Edits to a nanobody against bacterial nickel superoxide dismutase

The target is a bacterial nickel superoxide dismutase: MLHKLIDWYDKTVGVEPVSAHCDIPCKIYDPSAAQIAALSVLRFMDLIADVEKKGNLSVADQAELVRLTLQKEEHAEIAKHEIRVIWGDYIKQPHIDKYPDVHSLAHSIMMAGSACKQGLDRANGEKLLKLINEFAELFWATKDVSTFTATSPYPPNETVVYPKLN

The starting nanobody, numbered sequentially along its chain, is: QVQLVESGGGLVQPGRSLRLSCAASGYIFDISRSAWYRQAPGKQRELVASITVDDITNYADSVKGRFTISRDNGKNTVYLQMNSLKPEDTAVYYCNVGYTNYWGQGTQVTVSS

In silico complex, binder last:
Amino acid sequence: MLHKLIDWYDKTVGVEPVSAHCDIPCKIYDPSAAQIAALSVLRFMDLIADVEKKGNLSVADQAELVRLTLQKEEHAEIAKHEIRVIWGDYIKQPHIDKYPDVHSLAHSIMMAGSACKQGLDRANGEKLLKLINEFAELFWATKDVSTFTATSPYPPNETVVYPKLN
Amino acid sequence: QVQLVESGGGLVQPGRSLRLSCAASGYIFDISRSAWYRQAPGKQRELVASITVDDITNYADSVKGRFTISRDNGKNTVYLQMNSLKPEDTAVYYCNVGYTNYWGQGTQVTVSS
């Protein structure tokens, strides 16, 4: 009985218009949003590790772990979403003809992002960032834009692919 | 600066094997997709094989089961093992690293009886 009441409430209160965004091509595509989200995942993993190092965690420490974990998972999902948008809406047959491995790359990113949601292993975040950097390089190649790598100028100070726009 | 040097091509009889190598400098394979393309006379350059950052391989249908891409990050080298070569495999083979427009000079593979 409680389940049906909750279900009714959700349907009654939470009804929203269906967006048609998937049917309208997004004209603005930039992998930087996915890259920043992947960097954020790594940053949250490092902050979680810092709290874990304290041992004997207070209630405040436990609340902080919950907040950090939710943020890690949210940013892992943002990273996946931003790649899906470019892969699903920007990548067309001429790109696929030149880079037919784009689909396996996108799928590897989805798996790495899911691993980052489900656990705390920093290696998963490092893999996610490496794969998103490769996707960024592919994206810029489709624009005939060269890229370079550098250490991001903020924590977690990881290697990132940047476009040469000048 | 990325420098790519392909080697290992040659003239061979059908059914034989060759191993191509691509030495890269100024590039970090740990964060890079690597690939082999080929271009036969009068044809467009086509992807033969690729290996992703996470070691997932992709092959053109015409070479599946015969060719194997690999890499050695310690040597900054990408390999293409080509077994059971056929006359239609005759082409200049190019190494490509990352998704860049940077290409080496290529290595000629000729399969002829």

All structures and binding effects described here are model predictions, and experiments could show something different.

The first mutant, D54G, ranks about level with the starting design, which stays as the template for further edits. Asp54, in the binder's CDR2, hydrogen bonds to target Ser108 and lies against target Lys127 and Leu131. Glycine has no side chain and keeps no lasting contact, while binder Thr52 and Tyr99 form new interactions with target Glu134. Either the aspartate contributes little or these adjustments offset its loss.

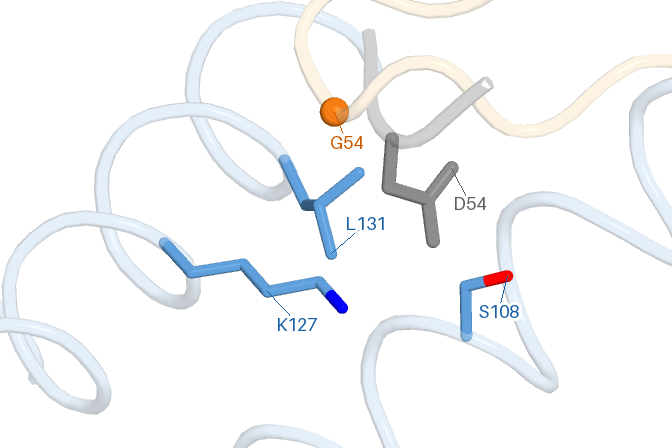
D54G is shown near target Ser108, Lys127 and Leu131, with the old side chain in gray, the new residue in orange and target residues in blue. Dashes in these pictures mark polar contacts in a single prediction; the text follows the consensus of the predictions, so the two can differ.

N101Y ranks far worse than the template. Asn101, in the binder's CDR3, only grazes target Lys98, Tyr99 and Asp144, and the tyrosine finds no stable partner. Elsewhere, binder Ser50 and Asn58 lose their contacts with target Asp101, although binder Thr52 moves against it. The large ring may disturb how the nanobody sits while adding nothing of its own.

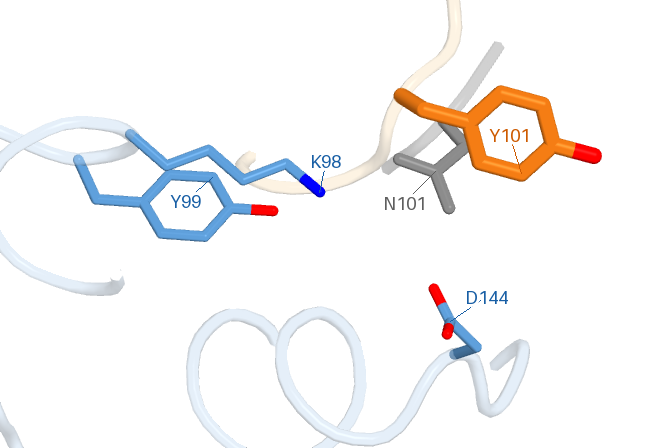
N101Y is shown with target Lys98, Tyr99 and Asp144.

The double mutant R33H+V53Y is computed to be unfavorable. In CDR1, binder Arg33 forms a salt bridge with target Asp101, which histidine replaces with a hydrogen bond. In CDR2, Val53 rests against target Lys130 and Glu134, whereas tyrosine lies along Lys127, Lys130 and Leu131. Binder Asn58 also loses its contacts with target Asp101 and Ser104. The missing charge pair is a plausible cause, but this mutant cannot separate the two edits.

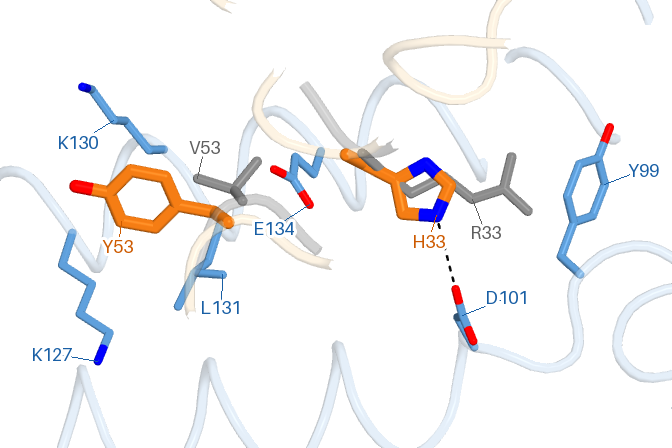
R33H+V53Y is shown with target Tyr99, Asp101, Lys127, Lys130, Leu131 and Glu134.

With D54E, the design ranks worse. Glutamate keeps the negative charge and forms a salt bridge with target Lys127, but gives up the aspartate's hydrogen bond to Ser108 and its contact with Leu131. Because glycine loses those contacts without penalty, the likelier problem is that the longer side chain fits this site poorly.

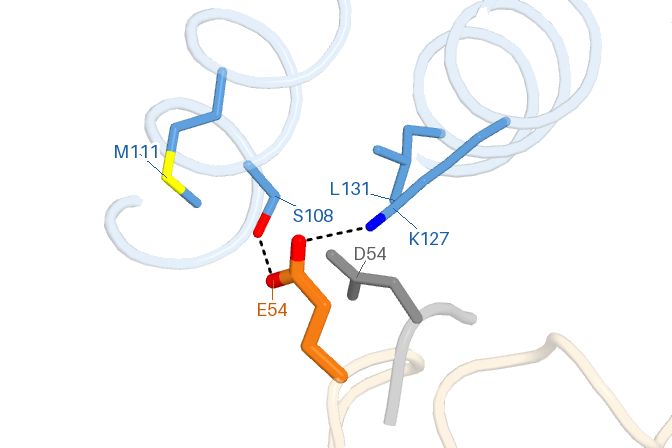
D54E is shown with target Ser108, Met111, Lys127 and Leu131.

R33N+Y99M ranks far worse, and the mutant cannot be placed on the target with confidence. In the template, binder Tyr99 of CDR3 sits among target Tyr99, Leu105, Glu134, Glu137 and Leu138, and it hydrogen bonds to the same Asp101 that pairs with binder Arg33. Asparagine lacks the charge and reach of arginine, and methionine lacks the ring and hydroxyl of tyrosine. Together the edits probably dismantle the center of the interface, though their separate shares are unknown.

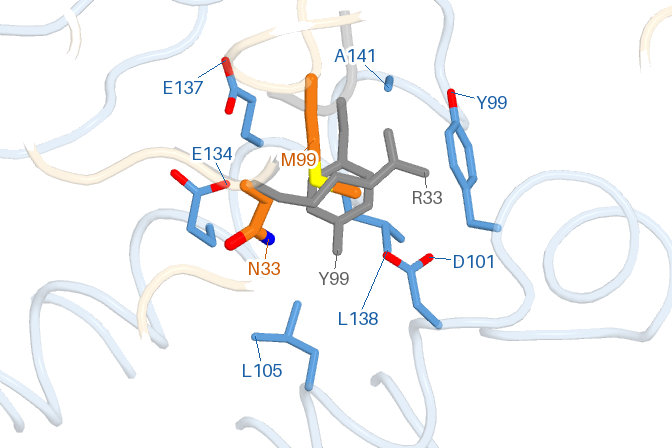
R33N+Y99M is laid onto the template's pose, with target Tyr99, Asp101, Leu105, Glu134, Glu137, Leu138 and Ala141.

T52Y is computed to be strongly unfavorable. Binder Thr52, in CDR2, has no persistent contact with the target, yet the tyrosine mutant yields no reliable binding arrangement. The position lies between binder Ser50 and Val53, both of which touch the target, so there may be too little room for an aromatic ring.

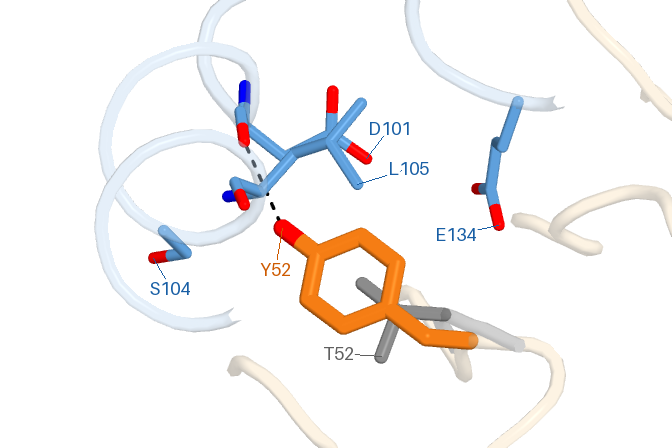
T52Y is shown with target Asp101, Ser104, Leu105 and Glu134.

The mutant G98D ranks far below the template. Gly98, in the binder's CDR3, makes only glancing contact with target Glu134 and Glu137. Aspartate presses against Glu137 and brings a negative charge close to both glutamates. Repulsion is the natural explanation, and a new salt bridge between binder Asp54 and target Lys127 does not make up for it.

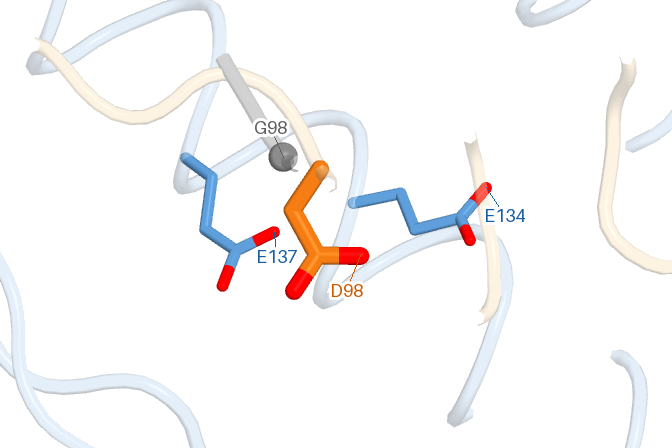
G98D is shown with target Glu134 and Glu137.

I31L+T100W also ranks far worse. Ile31, in CDR1, leans on target Lys130, while leucine only brushes Lys130 and Glu134. Thr100, in CDR3, scarcely reaches target Glu137, while tryptophan spreads over Ala141, Asp144, Val145 and Ser146. Despite that broader contact, binder Asn58 detaches from target Asp101 and Ser104. The bulky ring may shift the nanobody, but the leucine could also be responsible.

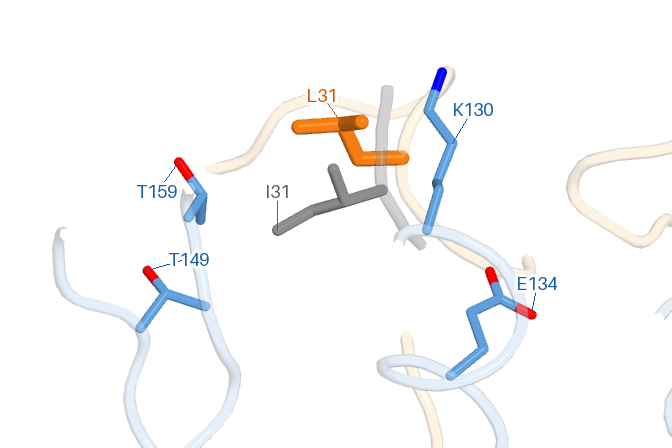
The I31L edit of this mutant is shown with target Lys130, Glu134, Thr149 and Thr159.

On its own, R33H is computed to be unfavorable. Histidine hydrogen bonds to target Asp101, but the salt bridge and the backbone hydrogen bond to Glu134 disappear, and binder Asn58 again loses its contacts. This edit is thus enough to lower the ranking without V53Y. A short, mostly neutral side chain appears to be a poor substitute for arginine opposite this acidic residue.

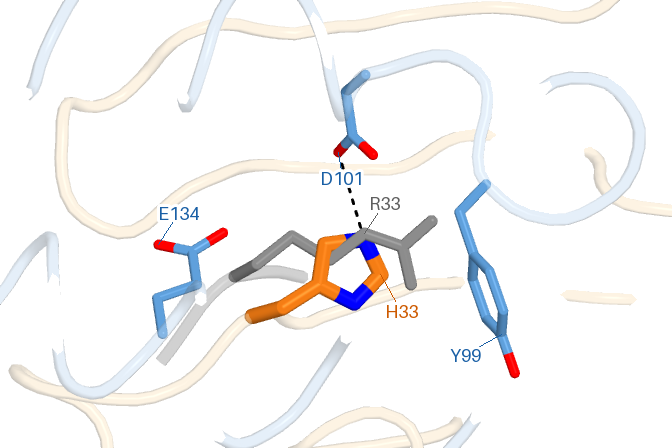
R33H is shown with target Tyr99, Asp101 and Glu134.

D54H ranks much worse than the template. Histidine lies against target Lys127 and Lys130, leaving the aspartate's contacts with Ser108 and Leu131 behind. Binder Asn58 loses its hydrogen bond to target Ser104, and binder Tyr99 parts from Leu105, although other contacts form. With glycine tolerated and both glutamate and histidine penalized, size seems to matter more than charge at position 54.

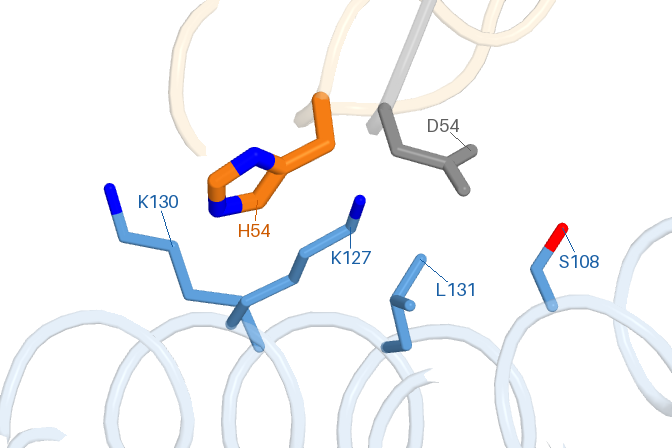
D54H is shown with target Ser108, Lys127, Lys130 and Leu131.

S32T leaves the ranking essentially unchanged and is not carried forward. Binder Ser32, in CDR1, hydrogen bonds to target Glu134 through its backbone, while threonine stays only loosely near Glu134 and Glu137. The position appears to accept either small hydroxyl side chain, and that backbone bond seems dispensable.

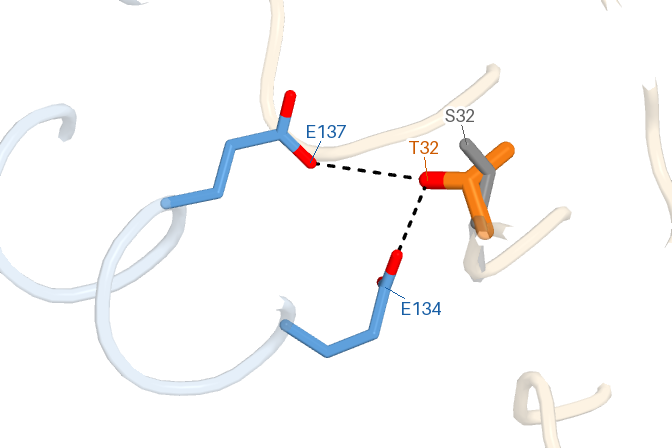
S32T is shown with target Glu134 and Glu137.

For D30W, the computed effect is strongly unfavorable. Binder Asp30, in CDR1, has only a marginal contact with target Lys130, and the tryptophan mutant has no dependable modelled pose. So slight a contact does not explain the result. Losing a negative charge near the lysine or distorting the loop are both possible causes.

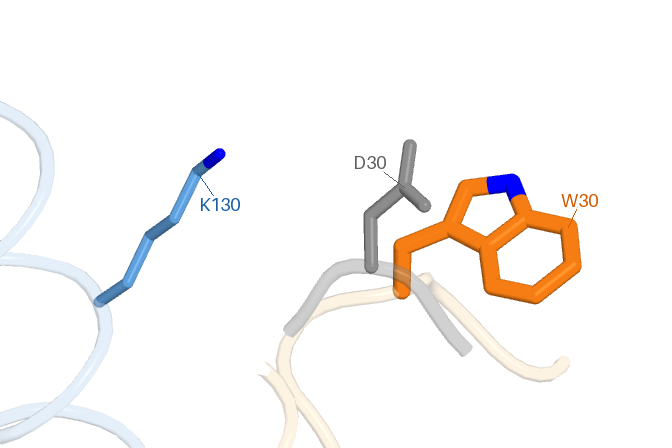
D30W is shown with target Lys130.

T100N ranks better and becomes the template. Where binder Thr100 hardly meets target Glu137, asparagine settles against Ala141. Binder Ser32 gains a hydrogen bond to target Glu137, Arg33 comes against Glu134 and Thr52 against Asp101, while the hydrogen bonds from binder Ser50 and Asn58 are lost. A modest polar side chain may suit this end of the target helix, but the mixed contact changes leave the source of the gain uncertain.

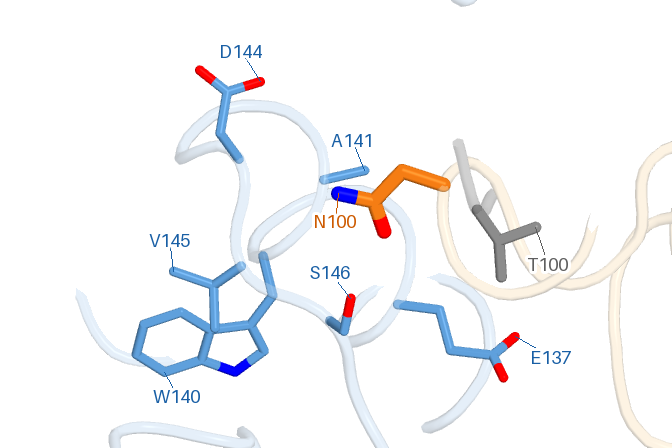
T100N is shown with target Glu137, Trp140, Ala141, Asp144, Val145 and Ser146.

Added to the T100N template, G98K is computed to be favorable and is kept. Glycine is only just within reach of target Glu137, whereas lysine lies along it and forms a salt bridge. Binder Asn100 also gains a hydrogen bond to the backbone of target Val145, and binder Ser32 gives up its bond to Glu137. The opposite outcomes for lysine and aspartate suggest that position 98 responds to charge, with the acidic target surface favoring a positive partner.

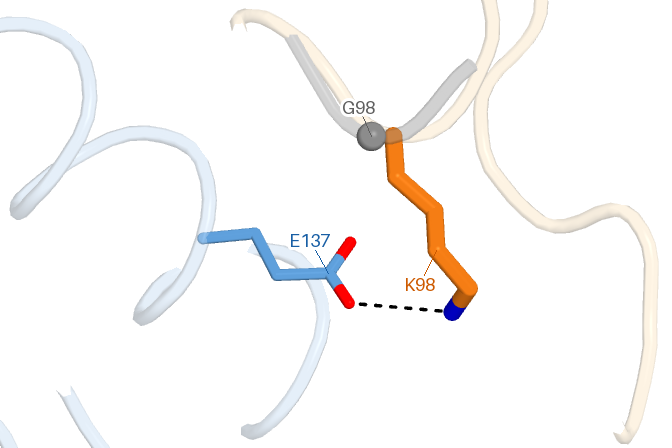
G98K is shown with target Glu137.

I31K+T52N ranks better than the template carrying G98K+T100N, and both edits are retained. At binder position 31, neither isoleucine nor lysine holds a lasting contact in this background. At position 52, threonine touches target Asp101, whereas asparagine lies against Glu134. Binder Leu47 and Ser50 now engage target Asp101, and binder Tyr37 hydrogen bonds to the backbone of target Lys98. In exchange, binder Asp54 leaves Ser108 and Leu131, and Arg33 loses its backbone bond to Glu134. The nanobody may seat better overall, but neither edit can be credited alone.

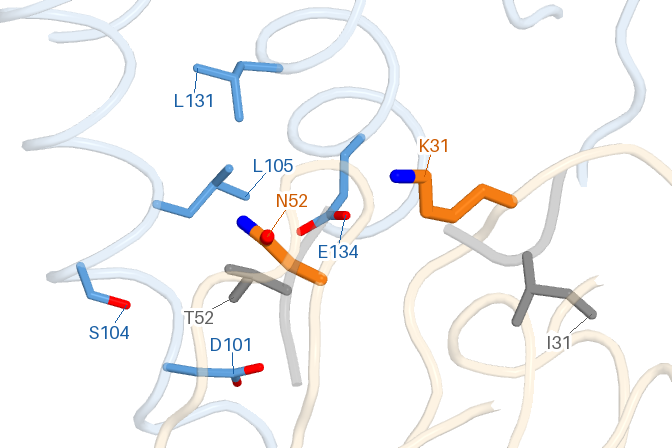
I31K+T52N is shown with target Asp101, Ser104, Leu105, Leu131 and Glu134.

The best design carries I31K+T52N+G98K+T100N, ranks far better than the start and has a confidently predicted interface. Its sequence is: QVQLVESGGGLVQPGRSLRLSCAASGYIFDKSRSAWYRQAPGKQRELVASINVDDITNYADSVKGRFTISRDNGKNTVYLQMNSLKPEDTAVYYCNVKYNNYWGQGTQVTVSS

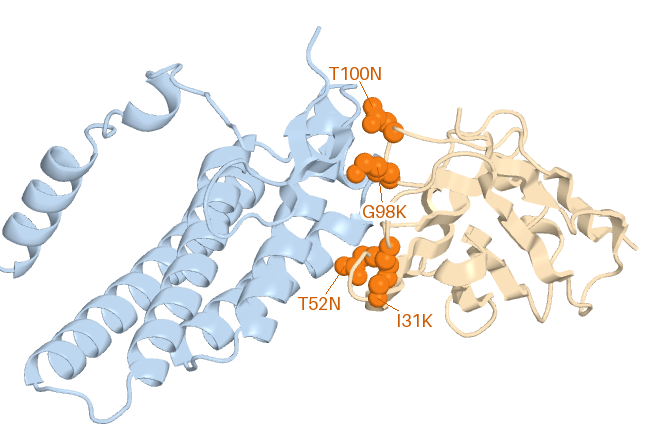
The final complex is shown with the target in pale blue, the binder in pale orange and the side chains that differ from the start as orange spheres.

The predictions favor a binder that meets the acidic residues of this largely helical site with long, positively charged side chains: Arg33 opposite target Asp101 and Lys98 opposite target Glu137. Between these residues, binder Tyr99 supplies an aromatic ring against target Tyr99, Leu138 and Ala141 and a hydrogen bond to Glu134, although it is never edited alone. Binder Ser50 and Asn58 add hydrogen bonds to target Asp101 and Ser104, and framework residues Tyr37 and Leu47 support the stretch from target Lys98 to Asp101.

Around this center, the predictions favor compact, mostly polar side chains. In the best design, binder Asn52 and Val53 lie against target Glu134, Asp54 pairs with Lys127 and Lys130, Asn100 meets Ala141, and Asn101 hydrogen bonds to Ser146 and the backbone of Thr147. The changes to avoid are a negative charge at binder position 98, loss of the arginine at 33, a side chain larger than aspartate at 54, and bulky rings at 30, 52 or 101. Every mutant that introduces a tyrosine or tryptophan ranks worse, even where the ring touches more of the target.